The target was 6-carboxy-5,6,7,8-tetrahydropterin synthase from the PVC group of bacteria, with the sequence: MKISKEFDWEMAHRLLDHESGCRNMHGHSYRMELEIEGEPDESGMIVDFDQVSKILRPLIAELDHSFLCDERDAVLIAFLREQDMKHKVVPFRTTVENLCTYFAGHLQTALAPISNVQGFSMRIYETARNSAVVDVKLREE

The starting binder was a nanobody with the sequence: DVQLQASGGGSVQAGGSLRLSCVASQNIFETSIAGWYRQVPGSQRERVALIVGAFTNYAGSVEGRFTISRDNAKNSIYLQMNNLKPEDSAVYYCRAFVEDDYWGQGTQVTVSS

Folding the sequences together gives this model.
Amino acid sequence: MKISKEFDWEMAHRLLDHESGCRNMHGHSYRMELEIEGEPDESGMIVDFDQVSKILRPLIAELDHSFLCDERDAVLIAFLREQDMKHKVVPFRTTVENLCTYFAGHLQTALAPISNVQGFSMRIYETARNSAVVDVKLREE
Amino acid sequence: DVQLQASGGGSVQAGGSLRLSCVASQNIFETSIAGWYRQVPGSQRERVALIVGAFTNYAGSVEGRFTISRDNAKNSIYLQMNNLKPEDSAVYYCRAFVEDDYWGQGTQVTVSS
């Protein structure tokens, strides 16, 4: 059995590009589609949606209306600090693939103790047409 | 080299409205952190509003009264200023930050009580 939940946020980022020497800023309306697979427990739930929200909403709140910065982008980080603008520094290139892996890693850790959860699929859209998907199995067949 | 030209300033009574424009010589606003700053004599320039993609950011003192927008076809950004107060009086500068930092020459806004 599968249950689903969606999240969204507004975020800006850029990717470091040495080829042109130009680093273009991108701002997106991100959307996460989450499917959790498992068997209902004695309460009739696979997992409480409020519990899923408690895991993911704090992470989303750090990113919402904010800049996500690759730690190697010293120029952008210095600018945002000088302007007193909300940002988060991460140790990876801010691709949608890496962002999806970041969120999926946090959810995997939080759901691992819940024995009736078999796994989940997380898709993050950076535009209406461009997305990344991570599928996580928490239990052996 | 990119040139930014700000316009639309003037004098208005408190409660009035103005719309500022900034035109770039090249298409730069779509791919930059773009926005408006203001400065009163003896103070540093302060951020008023920024735009990147659909994402906007406002100083607390102007939120709800000012609106930044971008028209990529006209290589322009705008600042709609409503319910103006005497403390909004300043020289307003447009800015585009990418790798290089581009500033407009400024446009004076004067709000009388």

Residues are numbered sequentially along each chain, not by an antibody scheme. All structures and all differences in binding came from computation, and none was measured.

The site combined a hydrophobic patch, including target Met25, Phe67, Phe79 and Met85, with polar neighbours such as Arg23, His65 and Gln83. The starting nanobody covered the patch with Ile33 of CDR1, framework Arg47, Leu50, Val52 and Phe55 of CDR2, and Arg95 and Phe97 of CDR3. Its Thr31 shared a backbone hydrogen bond with target Met25, and its Glu99 formed a salt bridge with target Arg23.

## Mutant 1

Leu50Met/Val52Thr, in CDR2, scored far below the starting design. Binder Leu50 had rested on target Met85, and Val52 on target Ala12, Met25 and Phe67. The mutant could not be placed reliably, so its contacts were unknown. A hydroxyl among nonpolar groups may have been costly, but the two changes were not separated.

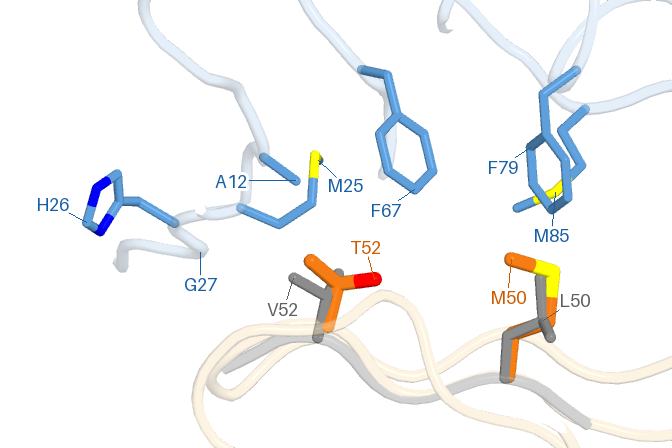
Leu50Met/Val52Thr is overlaid on the earlier pose, with old side chains in gray, new ones in orange, and target residues, including Met25, Phe67 and Met85, in blue. Dashes in these pictures mark polar contacts in a single prediction; the text counts only contacts that most of the models share.

## Mutant 2

Phe55Met, in CDR2, was favored by the calculation and became the running best. The phenylalanine had touched target His65 and Phe67; methionine kept both and also reached Glu10, Met11 and Ala12. Binder Ala54 gained a backbone hydrogen bond with target Gly27 and contact with His28, although the salt bridge to target Arg23 was lost. A flexible chain probably let the loop settle closer than a rigid ring had.

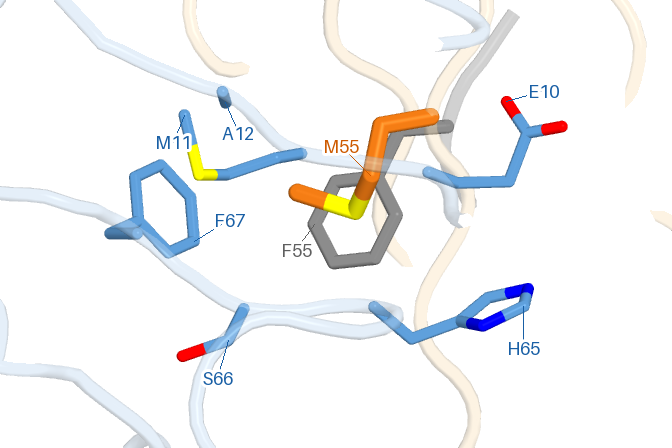
Phe55Met is shown with target Glu10, Met11, Ala12, His65 and Phe67.

## Mutant 3

Leu50Arg was predicted to bind much worse than the running best. No dependable pose emerged for this CDR2 change. The leucine had lain against target Met85, and a long, charged side chain was presumably hard to accommodate on that nonpolar surface.

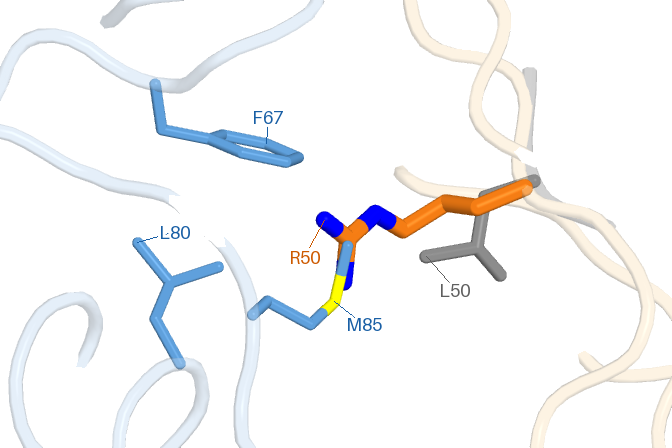
Leu50Arg is overlaid on the earlier pose beside target Phe67, Leu80 and Met85.

## Mutant 4

Thr56Ile/Phe97Trp scored far above the running best, and both changes were carried forward. In CDR3, Phe97 had contacted only target Phe79, whereas the larger indole spanned Val75, Leu76 and Phe79 along the target helix. Binder Glu99 also came against target Val75. In CDR2, position 56 went from grazing target His65 to hydrogen bonding with it through the backbone. Broader coverage of the helix was a plausible source of the gain, though this pair alone could not establish that.

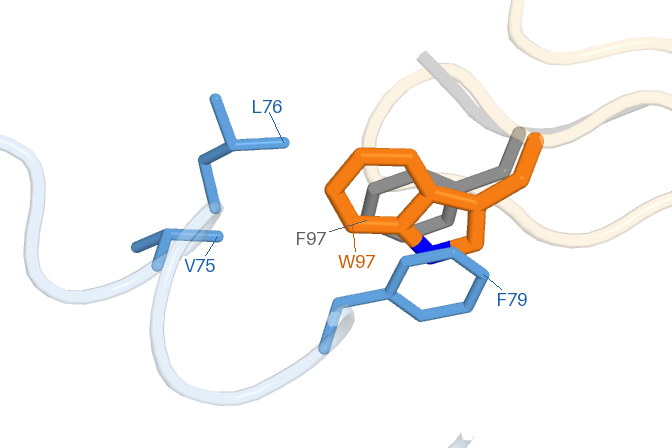
Phe97Trp is shown with target Val75, Leu76 and Phe79.

## Mutant 5

Leu50Ile/Ile56Thr/Glu99Asp was predicted to stabilize the complex and became the running best. Binder Ile50 kept target Met85 and added Phe67, while nearby Val52 picked up target His26. The restored Thr56 retained the backbone hydrogen bond, which therefore did not require isoleucine. Binder Glu99 had by now been bridging target Arg14 and Arg23, and the shorter aspartate held both salt bridges while giving up Val75. No single change could be credited.

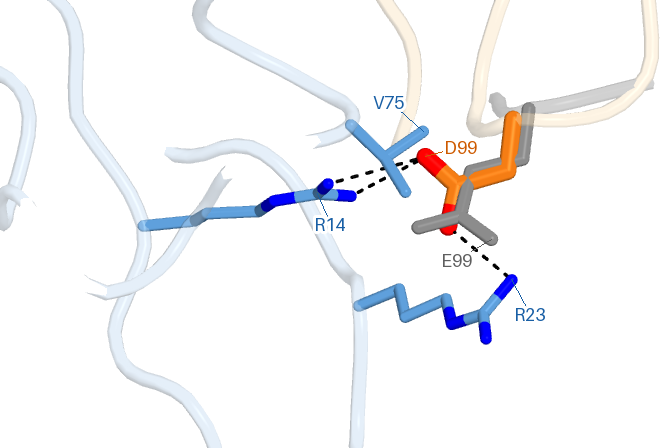
Glu99Asp is shown with target Arg14, Arg23 and Val75.

## Mutant 6

The calculation strongly disfavored Ser32Gly/Val52Phe and found no reliable placement for it. Binder Ser32, in CDR1, had only brushed target Met25, but Val52 had been surrounded by target Ala12, Met25, His26 and Phe67. A phenyl ring may have overfilled that space, and glycine may also have loosened CDR1.

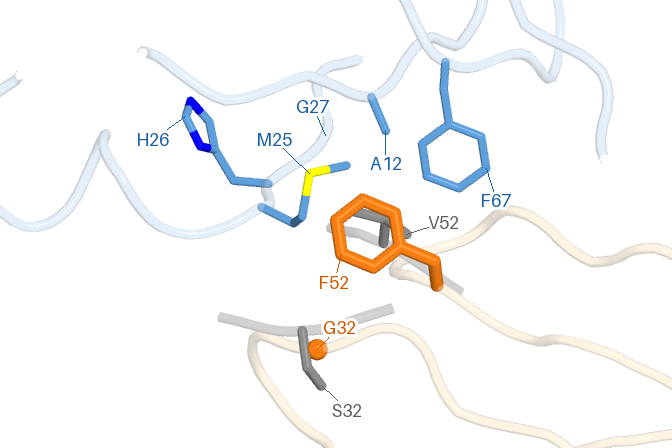
Ser32Gly/Val52Phe is shown with target Ala12, Met25, His26 and Phe67.

## Mutant 7

Ile33Asn, in CDR1, was computed to be highly unfavorable. The isoleucine had joined target Met25, Phe67 and Phe79 across the hydrophobic patch, and without it the binding mode was uncertain. Asparagine is similar in size, so the likely problem was an amide that would shed water without finding hydrogen bond partners.

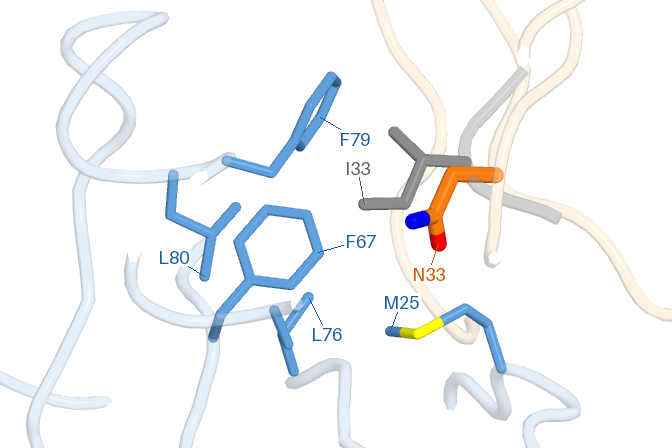
Ile33Asn is overlaid on the earlier pose among target Met25, Phe67 and Phe79.

## Mutant 8

Thr31His/Val52His/Val98Glu, one change in each CDR, scored far below the running best. The nanobody adopted a different pose, with His31 on target Gln108 and Thr109 and His52 on target Thr101, abandoning both positions' contacts around target Met25. Binder Val98 had skimmed target Arg14 and Arg23, but glutamate found no lasting partner. A bulkier, more polar residue at 52 may have helped displace the binder.

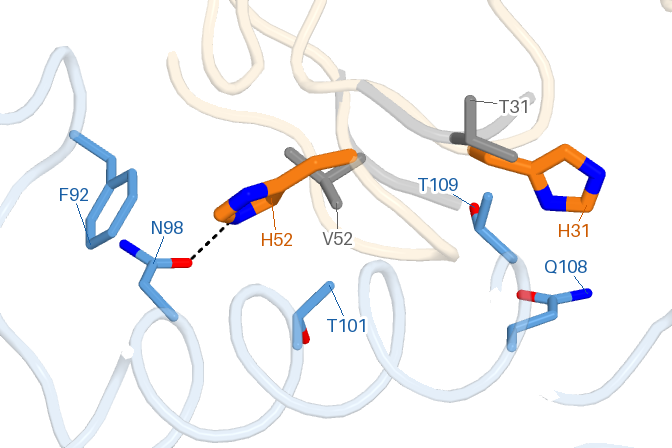
Thr31His and Val52His are shown near target Thr101, Gln108 and Thr109, with the old binder overlaid on the new pose.

## Mutant 9

Met55Thr/Trp97Ile/Asp99Trp was predicted to destabilize the complex severely, and no trustworthy structure resulted. It removed at once the methionine reaching target residues 10 to 12, the indole lying on the target helix, and the carboxylate paired with both target arginines. Any of these losses could have contributed.

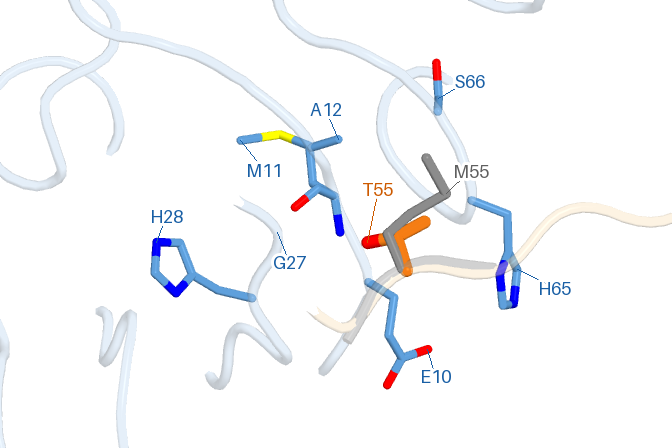
Met55Thr is overlaid on the earlier pose near target Glu10, Met11, Ala12 and His65.

## Mutant 10

Thr31Ile/Asn57Phe/Arg95Ile was disfavored by the calculation. Binder Ile31 preserved the contact with target Asn24 and the backbone bond to Met25. In CDR2, Phe57 exchanged a hydrogen bond to the backbone of target His65 for packing against His65 and Phe67. In CDR3, Ile95 lost the arginine's contacts with target Phe79 and Gln83, although binder Tyr37 bonded to Gln83 instead. Binder positions 50, 52 and 56 also lost contacts, so the new aromatic packing apparently fell short of compensating.

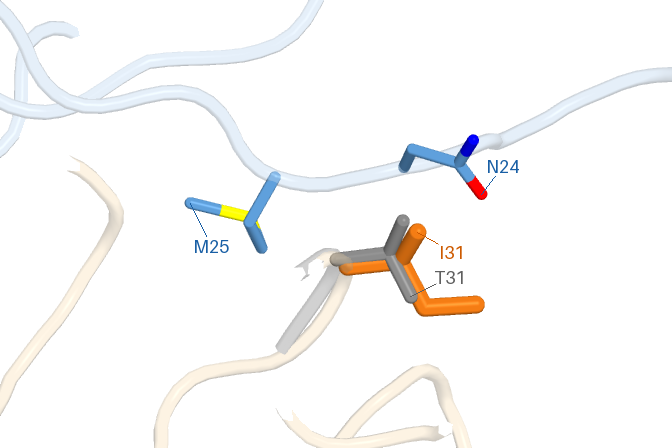
Thr31Ile is shown with target Asn24 and Met25.

## Mutant 11

Ile33Leu/Gly53Tyr/Thr56Tyr was predicted to bind far worse. Where glycine had scarcely met target Gly27, Tyr53 in CDR2 packed extensively and hydrogen bonded to target Glu10 and Ser29. However, binder Leu33 and Ile50 both lost target Phe67, Tyr56 lost the bond to target His65, and Arg47 released target Asp84 and Met85. New contacts at one side of the site seemed not to repay a poorer fit over the hydrophobic patch.

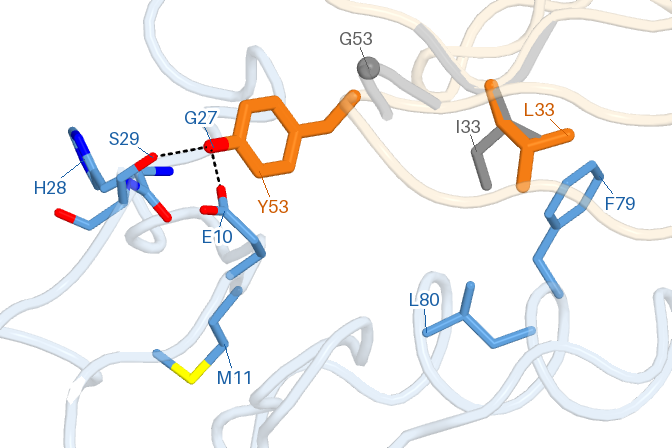
Gly53Tyr and Ile33Leu are shown with target Glu10, His28, Ser29 and Phe79, with the old binder overlaid on the new pose.

## Mutant 12

The reversion Trp97Phe scored below the running best. The smaller ring kept target Phe79 but no longer reached Val75 or Leu76. Binder Ile50 also lost target Met85, and Thr56 its backbone bond. This single change confirmed a predicted benefit from tryptophan, probably because it buried more of the helix.

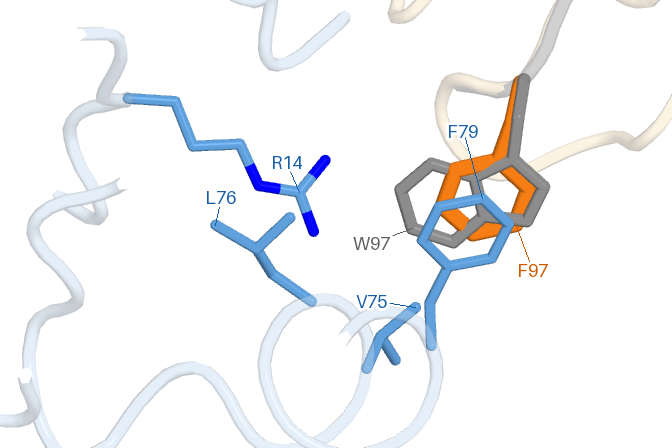
Trp97Phe is shown with target Arg14, Val75, Leu76 and Phe79.

## Mutant 13

Asp99Ile was strongly disfavored. The salt bridges to target Arg14 and Arg23 disappeared, and isoleucine made no persistent contact. New hydrogen bonds, from the backbone of binder Val98 to target Arg14 and from binder Tyr37 to target Gln83, did not offset this. The two arginines appeared to need a negatively charged partner.

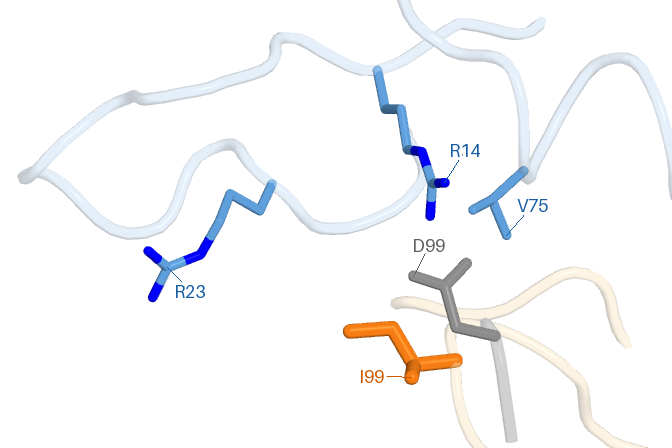
Asp99Ile is shown with target Arg14, Arg23 and Val75.

## Mutant 14

A large destabilization was predicted for Arg95Gln. The arginine had lain on target Phe79 and hydrogen bonded to Gln83, whereas glutamine hardly reached Phe79. Binder Arg47 and Thr56 also lost hydrogen bonds. Polarity alone seemed insufficient here, perhaps because arginine's length and flat, cationic head let it engage both a ring and an amide.

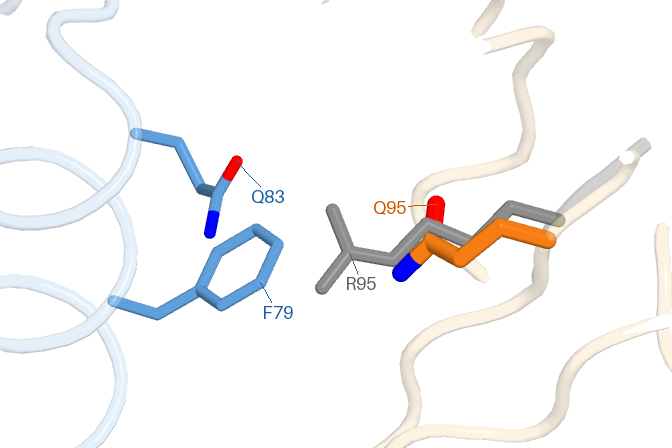
Arg95Gln is shown with target Phe79 and Gln83.

## Mutant 15

Ala54Met/Arg95Lys/Asp99Glu scored far below the running best and could not be positioned with confidence. Glutamate at 99 had formed both salt bridges earlier, which made the other changes likelier causes. Methionine may have crowded target Gly27, His28 and Ser29, where alanine had fitted, and lysine may have failed to reproduce the arginine's contacts despite keeping its charge.

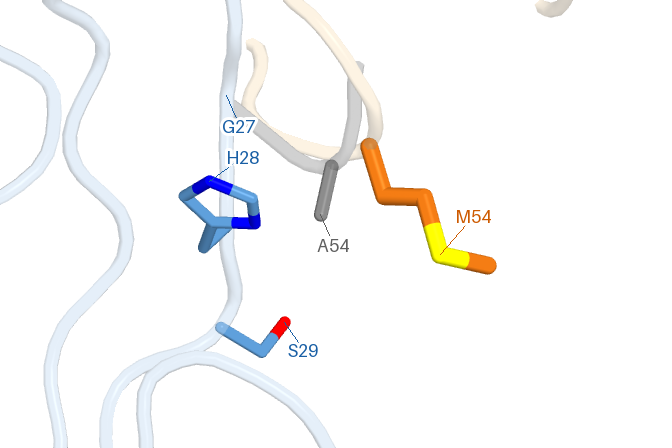
Ala54Met is overlaid on the earlier pose beside target Gly27, His28 and Ser29.

## Mutant 16

Ile33Val/Met55Leu/Asp101Ser was computed to be very unfavorable. Binder Val33 kept the same partners, and position 101 in CDR3 had no stable contact before or after. The branched Leu55 lost target Glu10 and Phe67 while gaining Ser66, and binder Arg47 and Thr56 lost hydrogen bonds. A poorer fit at 55 was possible, but these contacts did not fully explain so large a drop.

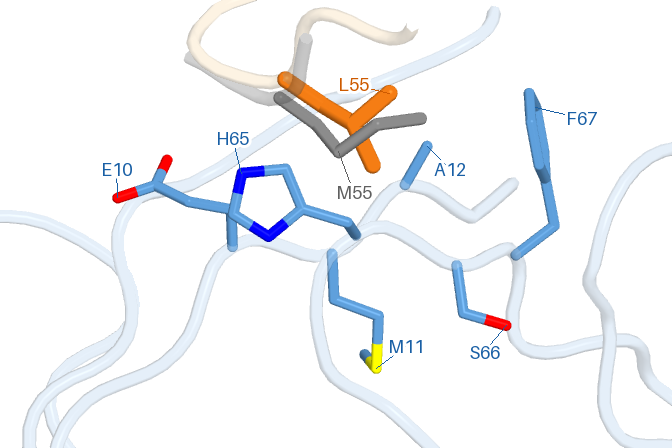
Met55Leu is shown with target Glu10, Met11, Ala12, His65, Ser66 and Phe67.

## Mutant 17

Ala54Leu, in CDR2, was predicted to bind worse. The backbone hydrogen bond with target Gly27 and the contact with His28 survived, but that with Ser29 did not. The added bulk gained no new partner, suggesting that a small residue suited this close approach of two backbones.

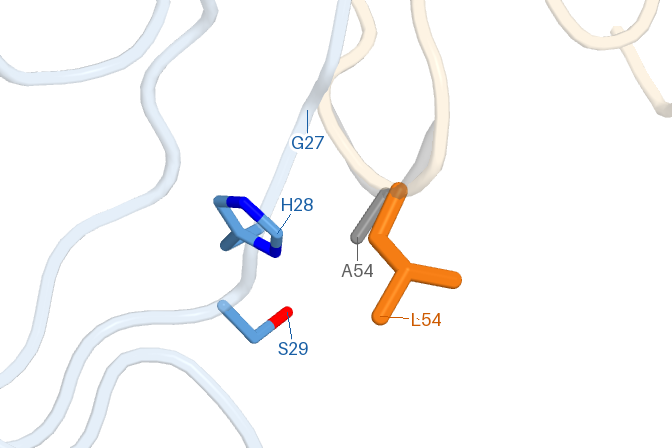
Ala54Leu is shown with target Gly27, His28 and Ser29.

## Mutant 18

The calculation heavily disfavored Arg95Ser/Asp99Ser. Neither serine held the target, so these positions' links to target Phe79, Gln83, Arg14 and Arg23 were gone. The pose shifted, and binder Arg47 lost its bonds to the target backbone. This agreed with the single changes at both CDR3 positions.

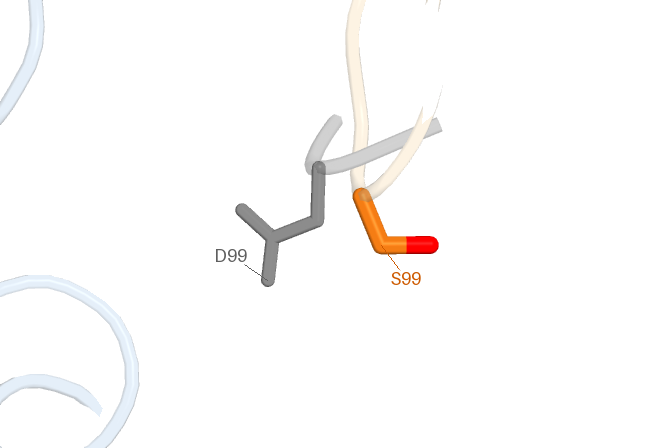
Asp99Ser is shown with the old binder overlaid on the new pose and no target residue near enough to draw.

## The preferred design

Mutant 5 was the best overall and scored far above the start. It carried Leu50Ile/Phe55Met/Phe97Trp/Glu99Asp, and its interface was predicted with confidence. Its sequence was: DVQLQASGGGSVQAGGSLRLSCVASQNIFETSIAGWYRQVPGSQRERVAIIVGAMTNYAGSVEGRFTISRDNAKNSIYLQMNNLKPEDSAVYYCRAWVDDDYWGQGTQVTVSS

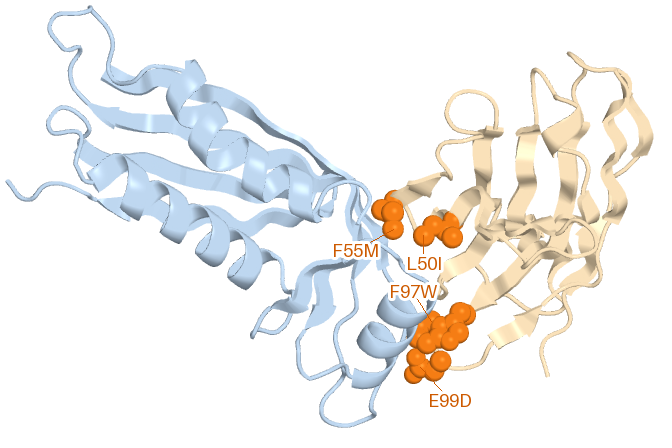
The final complex is shown with the target in pale blue, the binder in pale orange, and side chains differing from the start as orange spheres.

The predictions favored a binder that covered target Met25, Phe67, Phe79 and Met85 with compact aliphatic residues, namely Ile33, Ile50 and Val52. Beside these, they favored a flexible methionine at 55 reaching toward target Glu10 to Ala12, and a small alanine at 54. In CDR3 they favored a broad tryptophan at 97 on the target helix, arginine at 95 against target Phe79 and Gln83, and a carboxylate at 99 facing target Arg14 and Arg23. Hydrogen bonds involving backbone atoms, made by binder positions 31, 47, 54, 56 and 57, completed the modelled interface.

The predictions disfavored polar or charged residues on the hydrophobic patch, extra bulk at 54 and probably at 52, and loss of either Arg95 or the acid at 99. New contacts elsewhere did not rescue mutants that gave up these central interactions.